Fitting a minibinder to bacterial dihydrofolate reductase

This site on bacterial dihydrofolate reductase posed a problem of mixed chemistry. Hydrophobic side chains lay among positive charges and loops with exposed backbone, so a binder had to cover nonpolar surface without depriving polar groups of partners.

Target sequence: MRTVSAIVAMATNRCIGRDNTLPWRLPADLKRFKQLTMGHTLVMGRKTYESIGRPLPGRTMVVVTRQRDYAPEGVQVAHSLEQALELARGDEVFIAGGADLYRQAMPHVRRLHLTRIGRDYEGDTFFPEVDLSGWKLVTEEHHPATATEPPFSFLTYER

Starting sequence of the 66-residue binder: GILKVKFIIHRPTKEKIAELKELFAKYGVEIKEQTPNKIIVELEAPEETNKAFEDELELLILKFKN

A model of the two together, with the target as the first chain:
């Protein structure tokens, strides 16, 4: 059975973006994203894919959009989350945003790869509220604040 | 061996373009086409150099994810 995972970095106030960018700069988080997703299927919305602007090497890319003629090279296109999950292959699929796709996917998600950034950020895009009380915290790795970075943690929850 | 590899980056923002050009200069990457909708570039270099560029390119573009 395939695991549906969400992968997300969010602030204390659940902010995940501002003006189609990240309000923070955390090189360790970018490397973690690459490490966790390498060799797996990534599912994301069109705006998120366009913010990246190219297929990510070593990952199978599935882009969710209502645009029927959307066909960029190097990715598969789905017109619903359900179709995207049917296209996924392998034993783990990663939902990688944006906010609307996270909201749609949460009923399916059994593993959450969360980077929790230990401050609030002003923004326009937020991760949906999720009650994690029934989830098991499987791993955690804490990173204290530095002169240039807020404190943050890599957390993995499963249910 | 020496490989010529093409990379396409879609819908670059002004901020992304500035950082991309710094990376291109670091590796000697040639811009073949630049429009508001995409940048097409080529790198002619040993395989390990192309790999290093592609790895750095991914980390750069992930800064703009979302």
């Amino acid at each position: 059975m395939r695991t549906v995972s969400a992968i997300v970095a969010m602030a204390t106030n659940r902010c995940i973006g501002r003006d189609n960018t990240l309000p923070w700069r955390l090189p360790a988080d970018l490397k973690r994203f690459k490490q966790l997703t390498m060799g797996h299927t990534l599912v994301m919305g069109r705006k998120t894919y366009e913010s990246i602007g190219r297929p990510l090497p070593g990952r199978t890319m599935v882009v969710v959009t209502r645009q029927r003629d959307y066909a960029p090279e190097g990715v598969q296109v789905a017109h619903s989350l359900e179709q995207a999950l049917e296209l996924a292959r392998g034993d783990e699929v990663f939902i990688a945003g944006g906010a609307d796709l996270y909201r749609q996917a949460m009923p399916h998600v059994r593993r959450l790869h969360l980077t929790r950034i230990g401050r609030d950020y002003e923004g326009d895009t937020f991760f949906p509220e999720v009650d994690l009380s029934g989830w098991k915290l499987v791993t955690e790795e804490h990173h204290p604040a530095t002169a240039t970075e807020p404190p943050f943690s890599f957390l993995t929850y499963e249910r | 061996g020496i490989l010529k590899v093409k990379f396409i980056i879609h819908r670059p923002t002004k901020e992304k373009i500035a950082e991309l050009k710094e990376l291109f200069a670091k590796y000697g990457v040639e811009i073949k086409e630049q429009t508001p909708n995409k940048i097409i570039v080529e790198l002619e270099a040993p395989e390990e150099t192309n790999k290093a560029f592609e790895d750095e390119l991914e980390l750069l573009i992930l800064k703009f994810k979302n």

All structures and binding outcomes described here were computed, and none was measured. Each trial mutated the best binder so far, called the parent, and was ranked against it. Residues belong to the binder unless identified as the target's.

Trial 1 made the mutation F64Q, and the variant ranked lower. F64, at the end of helix 2, had hydrogen-bonded through its backbone to target S51. Glutamine could in principle offer the same bond, which suggested a role for the ring, but the variant could not be placed reliably on the target.

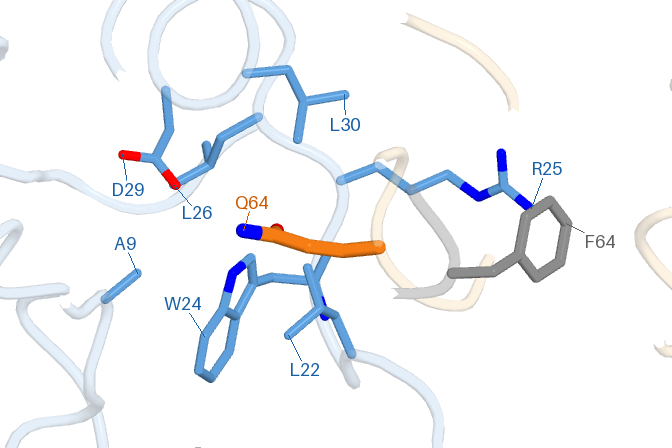
F64Q laid onto the parent's pose near target L22, W24 and L30, with the old side chain gray, the new one orange and target residues blue. Dashes in these pictures mark polar contacts in a single prediction; a bond that most other predictions lack is treated as absent in the text.

Trial 2 combined L62D, K63Q and F64V and also ranked lower. Its binding position was uncertain. In the parent, L62 had rested against target F33 and L56, where a carboxylate would probably be costly to bury, although the effects of the three mutations could not be separated.

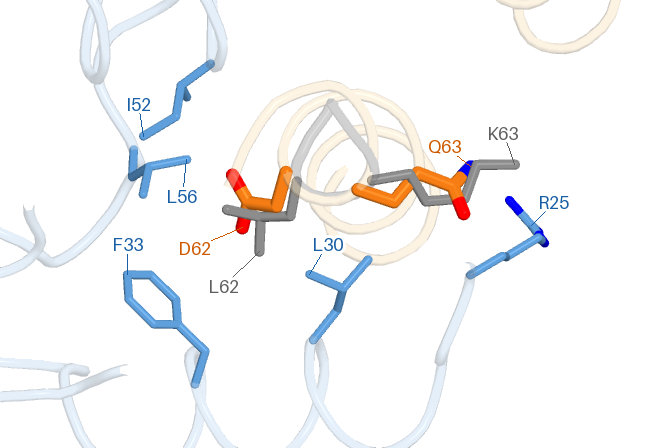
K63Q and L62D near target R25, L30, F33 and L56.

In trial 3, L59M left the ranking about level, and the parent was retained. Methionine covered target L30 and K31 from helix 2 just as leucine had, consistent with an exchange between similar nonpolar side chains.

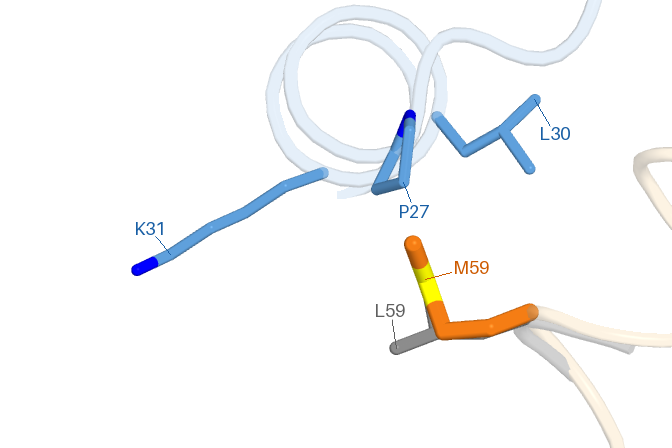
L59M beside target P27, L30 and K31.

Trial 4 tested K63Q alone, and the modelled interface improved. Lysine had touched target L30 while holding its positive charge near target R25. Neutral glutamine lay against that arginine and hydrogen-bonded to the backbone of target L22 and W24, while its own backbone bonded to target T21 and L22. Relief of repulsion and better polar pairing probably both helped. K63Q was carried forward.

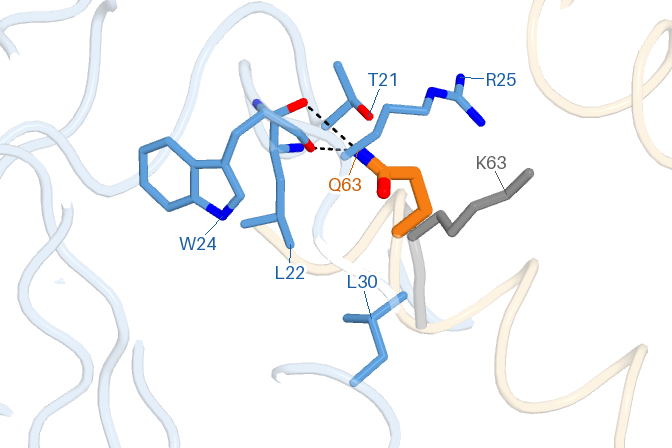
K63Q with target T21, L22, W24 and R25.

With E58F in trial 5, the design ranked far lower. E58, in helix 2, had formed a salt bridge with target R59 and lain against target K34 and L56. No dependable placement emerged for the variant, but losing an acid between basic residues was a plausible cause.

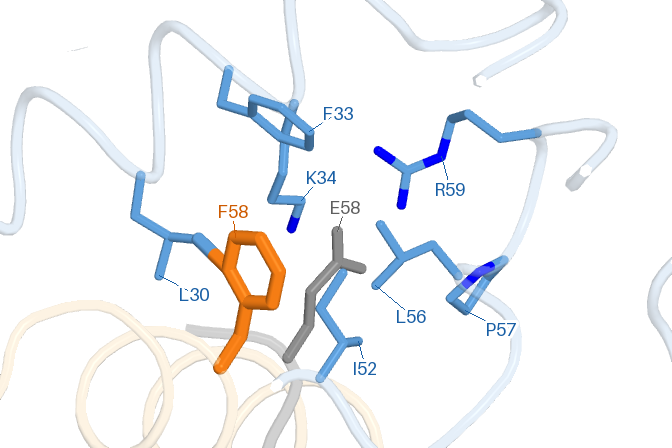
E58F near target K34, L56 and R59.

Trial 6 introduced H10N, Q63F and K65Y, and the modelled interface deteriorated. N10 added a hydrogen bond to target G53, and Y65 added one to target A96. However, F63 could not reproduce glutamine's side-chain bonds to target L22 and W24, a loss that may have outweighed the additions.

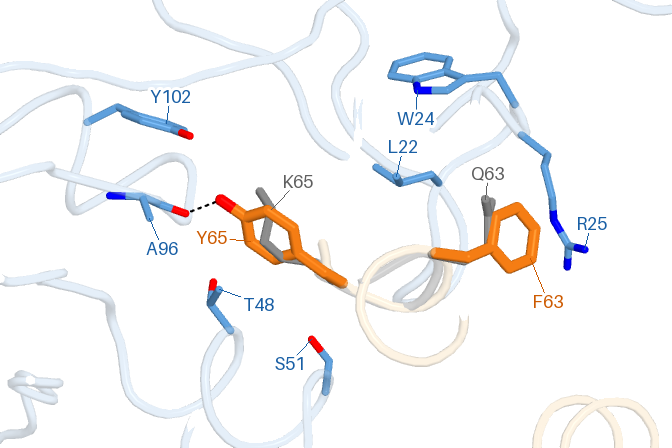
K65Y and Q63F among target L22, W24, T48 and A96.

Trial 7, F7I, ranked higher and supplied the next parent. From strand 1, phenylalanine had only grazed target R54, whereas isoleucine settled against it. The smaller, branched side chain perhaps fitted the arginine's hydrocarbon stem better, even though L57 lost contact with that arginine.

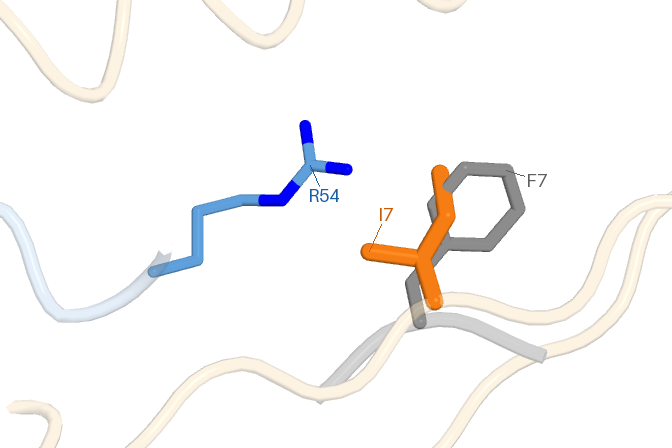
F7I beside target R54.

When trial 8 joined H10Y, E58D and Q63F, the modelled interface deteriorated sharply. Y10 preserved the contacts with target G53. The shorter D58 kept the salt bridge to target R59 but no longer packed against target K34 and L56, and F63 again lacked glutamine's side-chain bonds. Reach might therefore matter at position 58, though its contribution was not isolated.

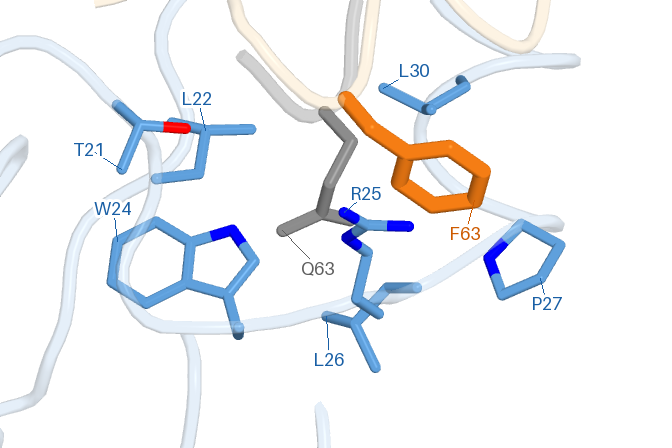
Q63F near target T21, R25, P27 and L30.

The K65P variant of trial 9 ranked lower. In the terminal loop, lysine had reached target F33, T48 and I52, while proline lay instead against target N20, T21 and S51. Q63 lost the bonds made by its backbone, and E19 its salt bridge to target R25. Proline's short, constrained ring apparently gave up nonpolar contact and disturbed its surroundings.

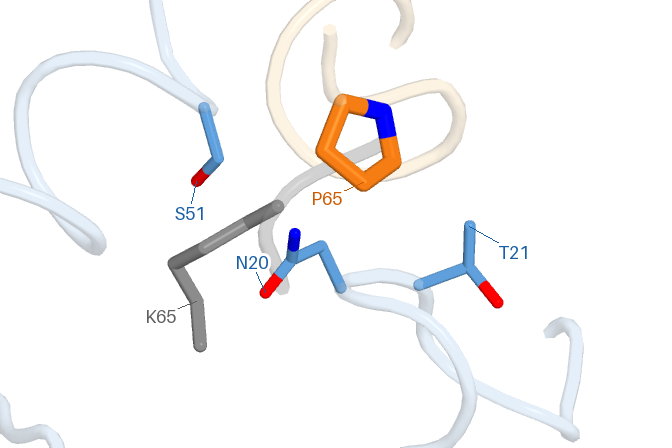
K65P near target N20, T21 and S51, with the parent laid onto the new pose.

Trial 10 combined H10L, I61R and F64Q and ranked far lower. The complex was too uncertain for its contacts to be read. I61 had touched target I52 and R54 from helix 2, so arginine there risked charge repulsion, and F64Q had already been unfavorable alone.

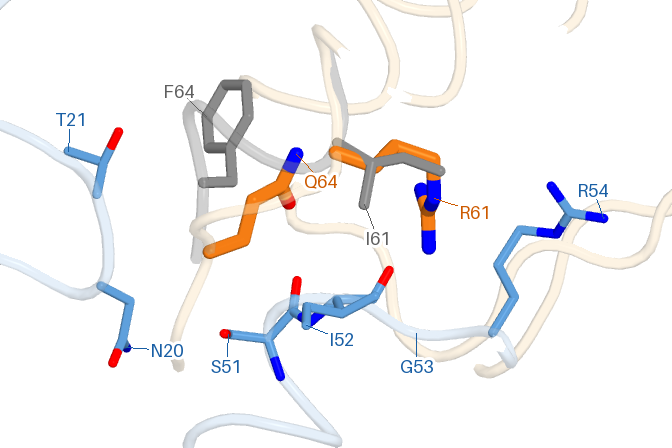
F64Q and I61R laid onto the parent's pose near target T21, S51, I52 and R54.

Trial 11 isolated Q63F, and the modelled interface deteriorated. The ring spread over target T21, L22, W24 and R25, but of the hydrogen bonds at this position only the backbone pairing with target L22 survived. Extra packing seemed a poor substitute for an amide that satisfied exposed backbone.

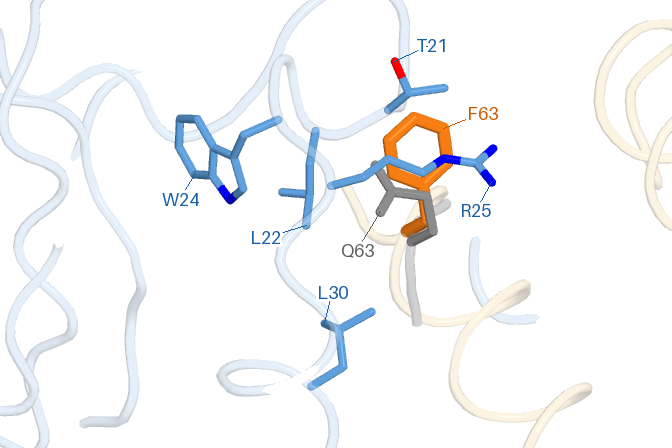
Q63F with target T21, L22, W24 and R25.

In trial 12, N66D ranked below the parent. The terminal asparagine had packed against and hydrogen-bonded to target N20, with its backbone bonded to target T48 and S51. Aspartate made only glancing contacts. Since the two are alike in size, the added charge or missing amide donor was probably responsible.

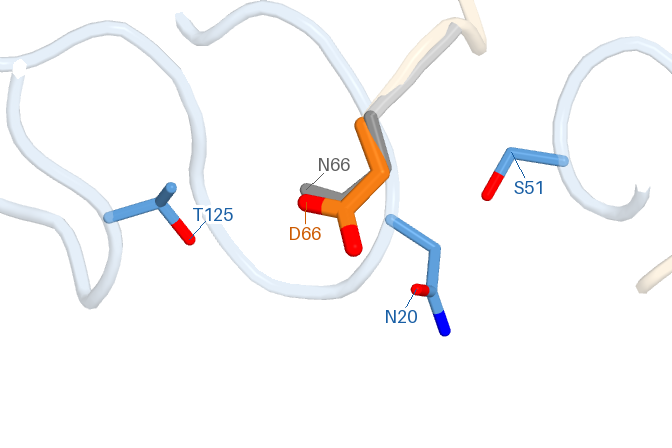
N66D near target N20, S51 and T125.

Pairing E19F with F64Y in trial 13 lowered the ranking. Helix 1 lost the salt bridge from E19 to target R25, while Y64 still touched target T21 but lacked the backbone bond to target S51. Either loss could have contributed.

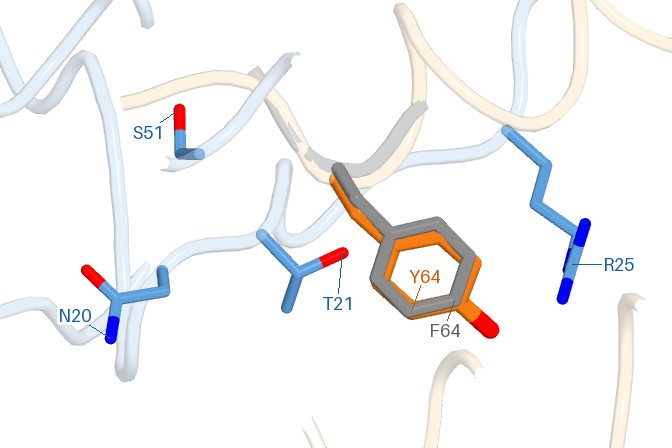
F64Y near target N20, T21, R25 and S51.

Trial 14 made I8L and D55N, and the modelled interface improved. I8, in a loop, had scarcely reached target G53, whereas L8 lay against it and paired with its backbone, taking over from H10. V5 replaced I7 against target R54. In helix 2, N55 exchanged a salt bridge with target K34 for a hydrogen bond. Both mutations were kept, though neither could be credited alone.

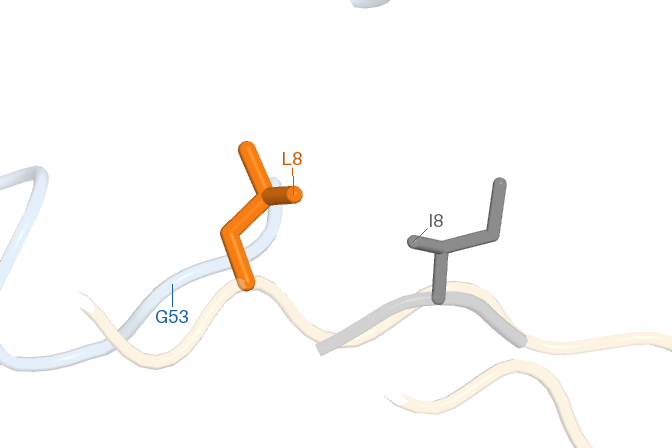
I8L beside target G53, with the parent laid onto the new pose.

K65M, in trial 15, ranked about the same and was not adopted. Methionine preserved the packing against target F33, T48, I52 and A96 but lacked lysine's hydrogen bond to that alanine's backbone. A long, flexible chain thus appeared to matter more here than charge.

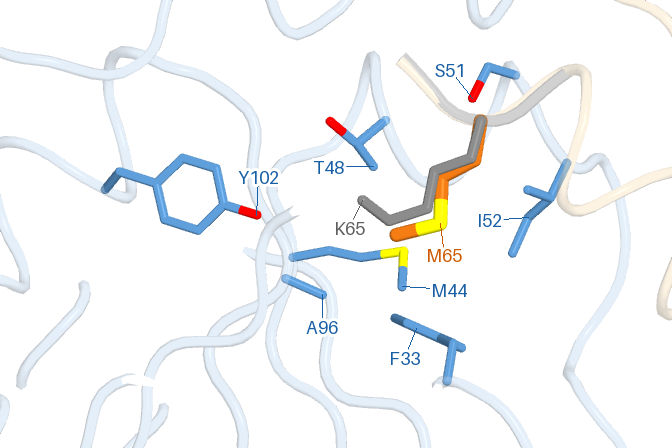
K65M among target F33, T48, I52 and A96.

After F64V in trial 16, the modelled interface deteriorated greatly. F64 had merely brushed target N20, T21 and S51, and valine made similarly faint contact with target T21 and L22, so local contacts did not explain the drop. Farther away, target G53 and R54 returned to their earlier binder partners, H10 and I7, suggesting a wider shift.

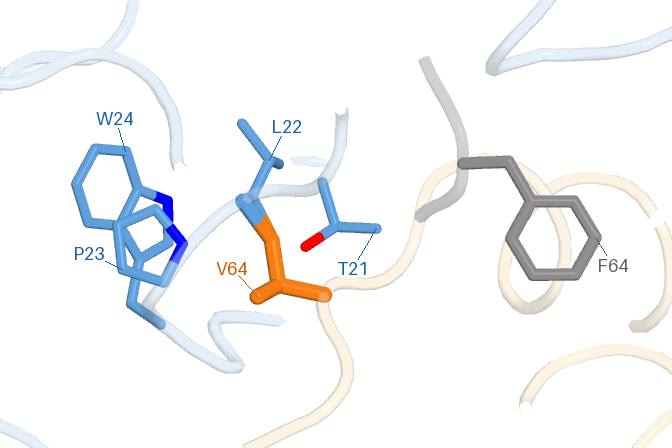
F64V near target T21, L22, P23 and W24, with the parent laid onto the new pose.

Trial 17 combined K16Q, N55D and K65M, ranked higher and became the parent. In helix 1, Q16 hydrogen-bonded to the backbone of target N20, which lysine had hardly touched. D55 restored the salt bridge to target K34, and M65 kept contact with target F33, T48 and I52 while losing target A96. Elsewhere, I9 gained packing against target S51 and I52. Because K65M alone had been neutral, the gain probably came from the other mutations or from the combination.

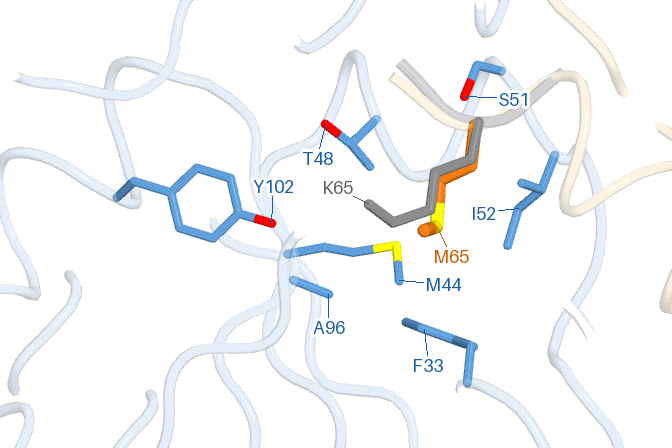
K65M with target F33, M44, T48 and I52.

This variant was the best overall and ranked far higher than the start in predicted binding. It carried F7I, I8L, K16Q, K63Q and K65M.

Final sequence: GILKVKILIHRPTKEQIAELKELFAKYGVEIKEQTPNKIIVELEAPEETNKAFEDELELLILQFMN

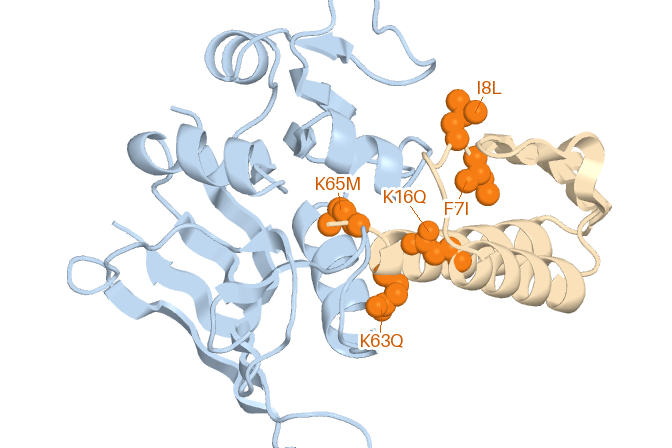
The final complex, with the target pale blue, the binder pale orange and side chains that differ from the start as orange spheres.

The predictions favored an interface carried by helix 2 and its tail. Nonpolar L59, I61 and L62, with a long methionine or lysine at 65, covered the patch around target L30, F33, I52 and L56. Acidic E19, E54, D55 and E58 paired with target R25, R54, K34 and R59, respectively. Neutral amides suited the target's loop at binder positions 63 and 66, and possibly 16, while binder residues 8 to 10 supplied backbone bonds and packing along target E50 to G53. Isoleucine was preferred to phenylalanine at 7, and phenylalanine remained the best residue tried at 64 despite its sparse contacts.

The predictions disfavored lysine or phenylalanine at 63, phenylalanine at 58, glutamine or valine at 64, proline at 65 and aspartate at 66. Charges at 61 and 62 also looked worth avoiding, although that evidence came only from combined mutations.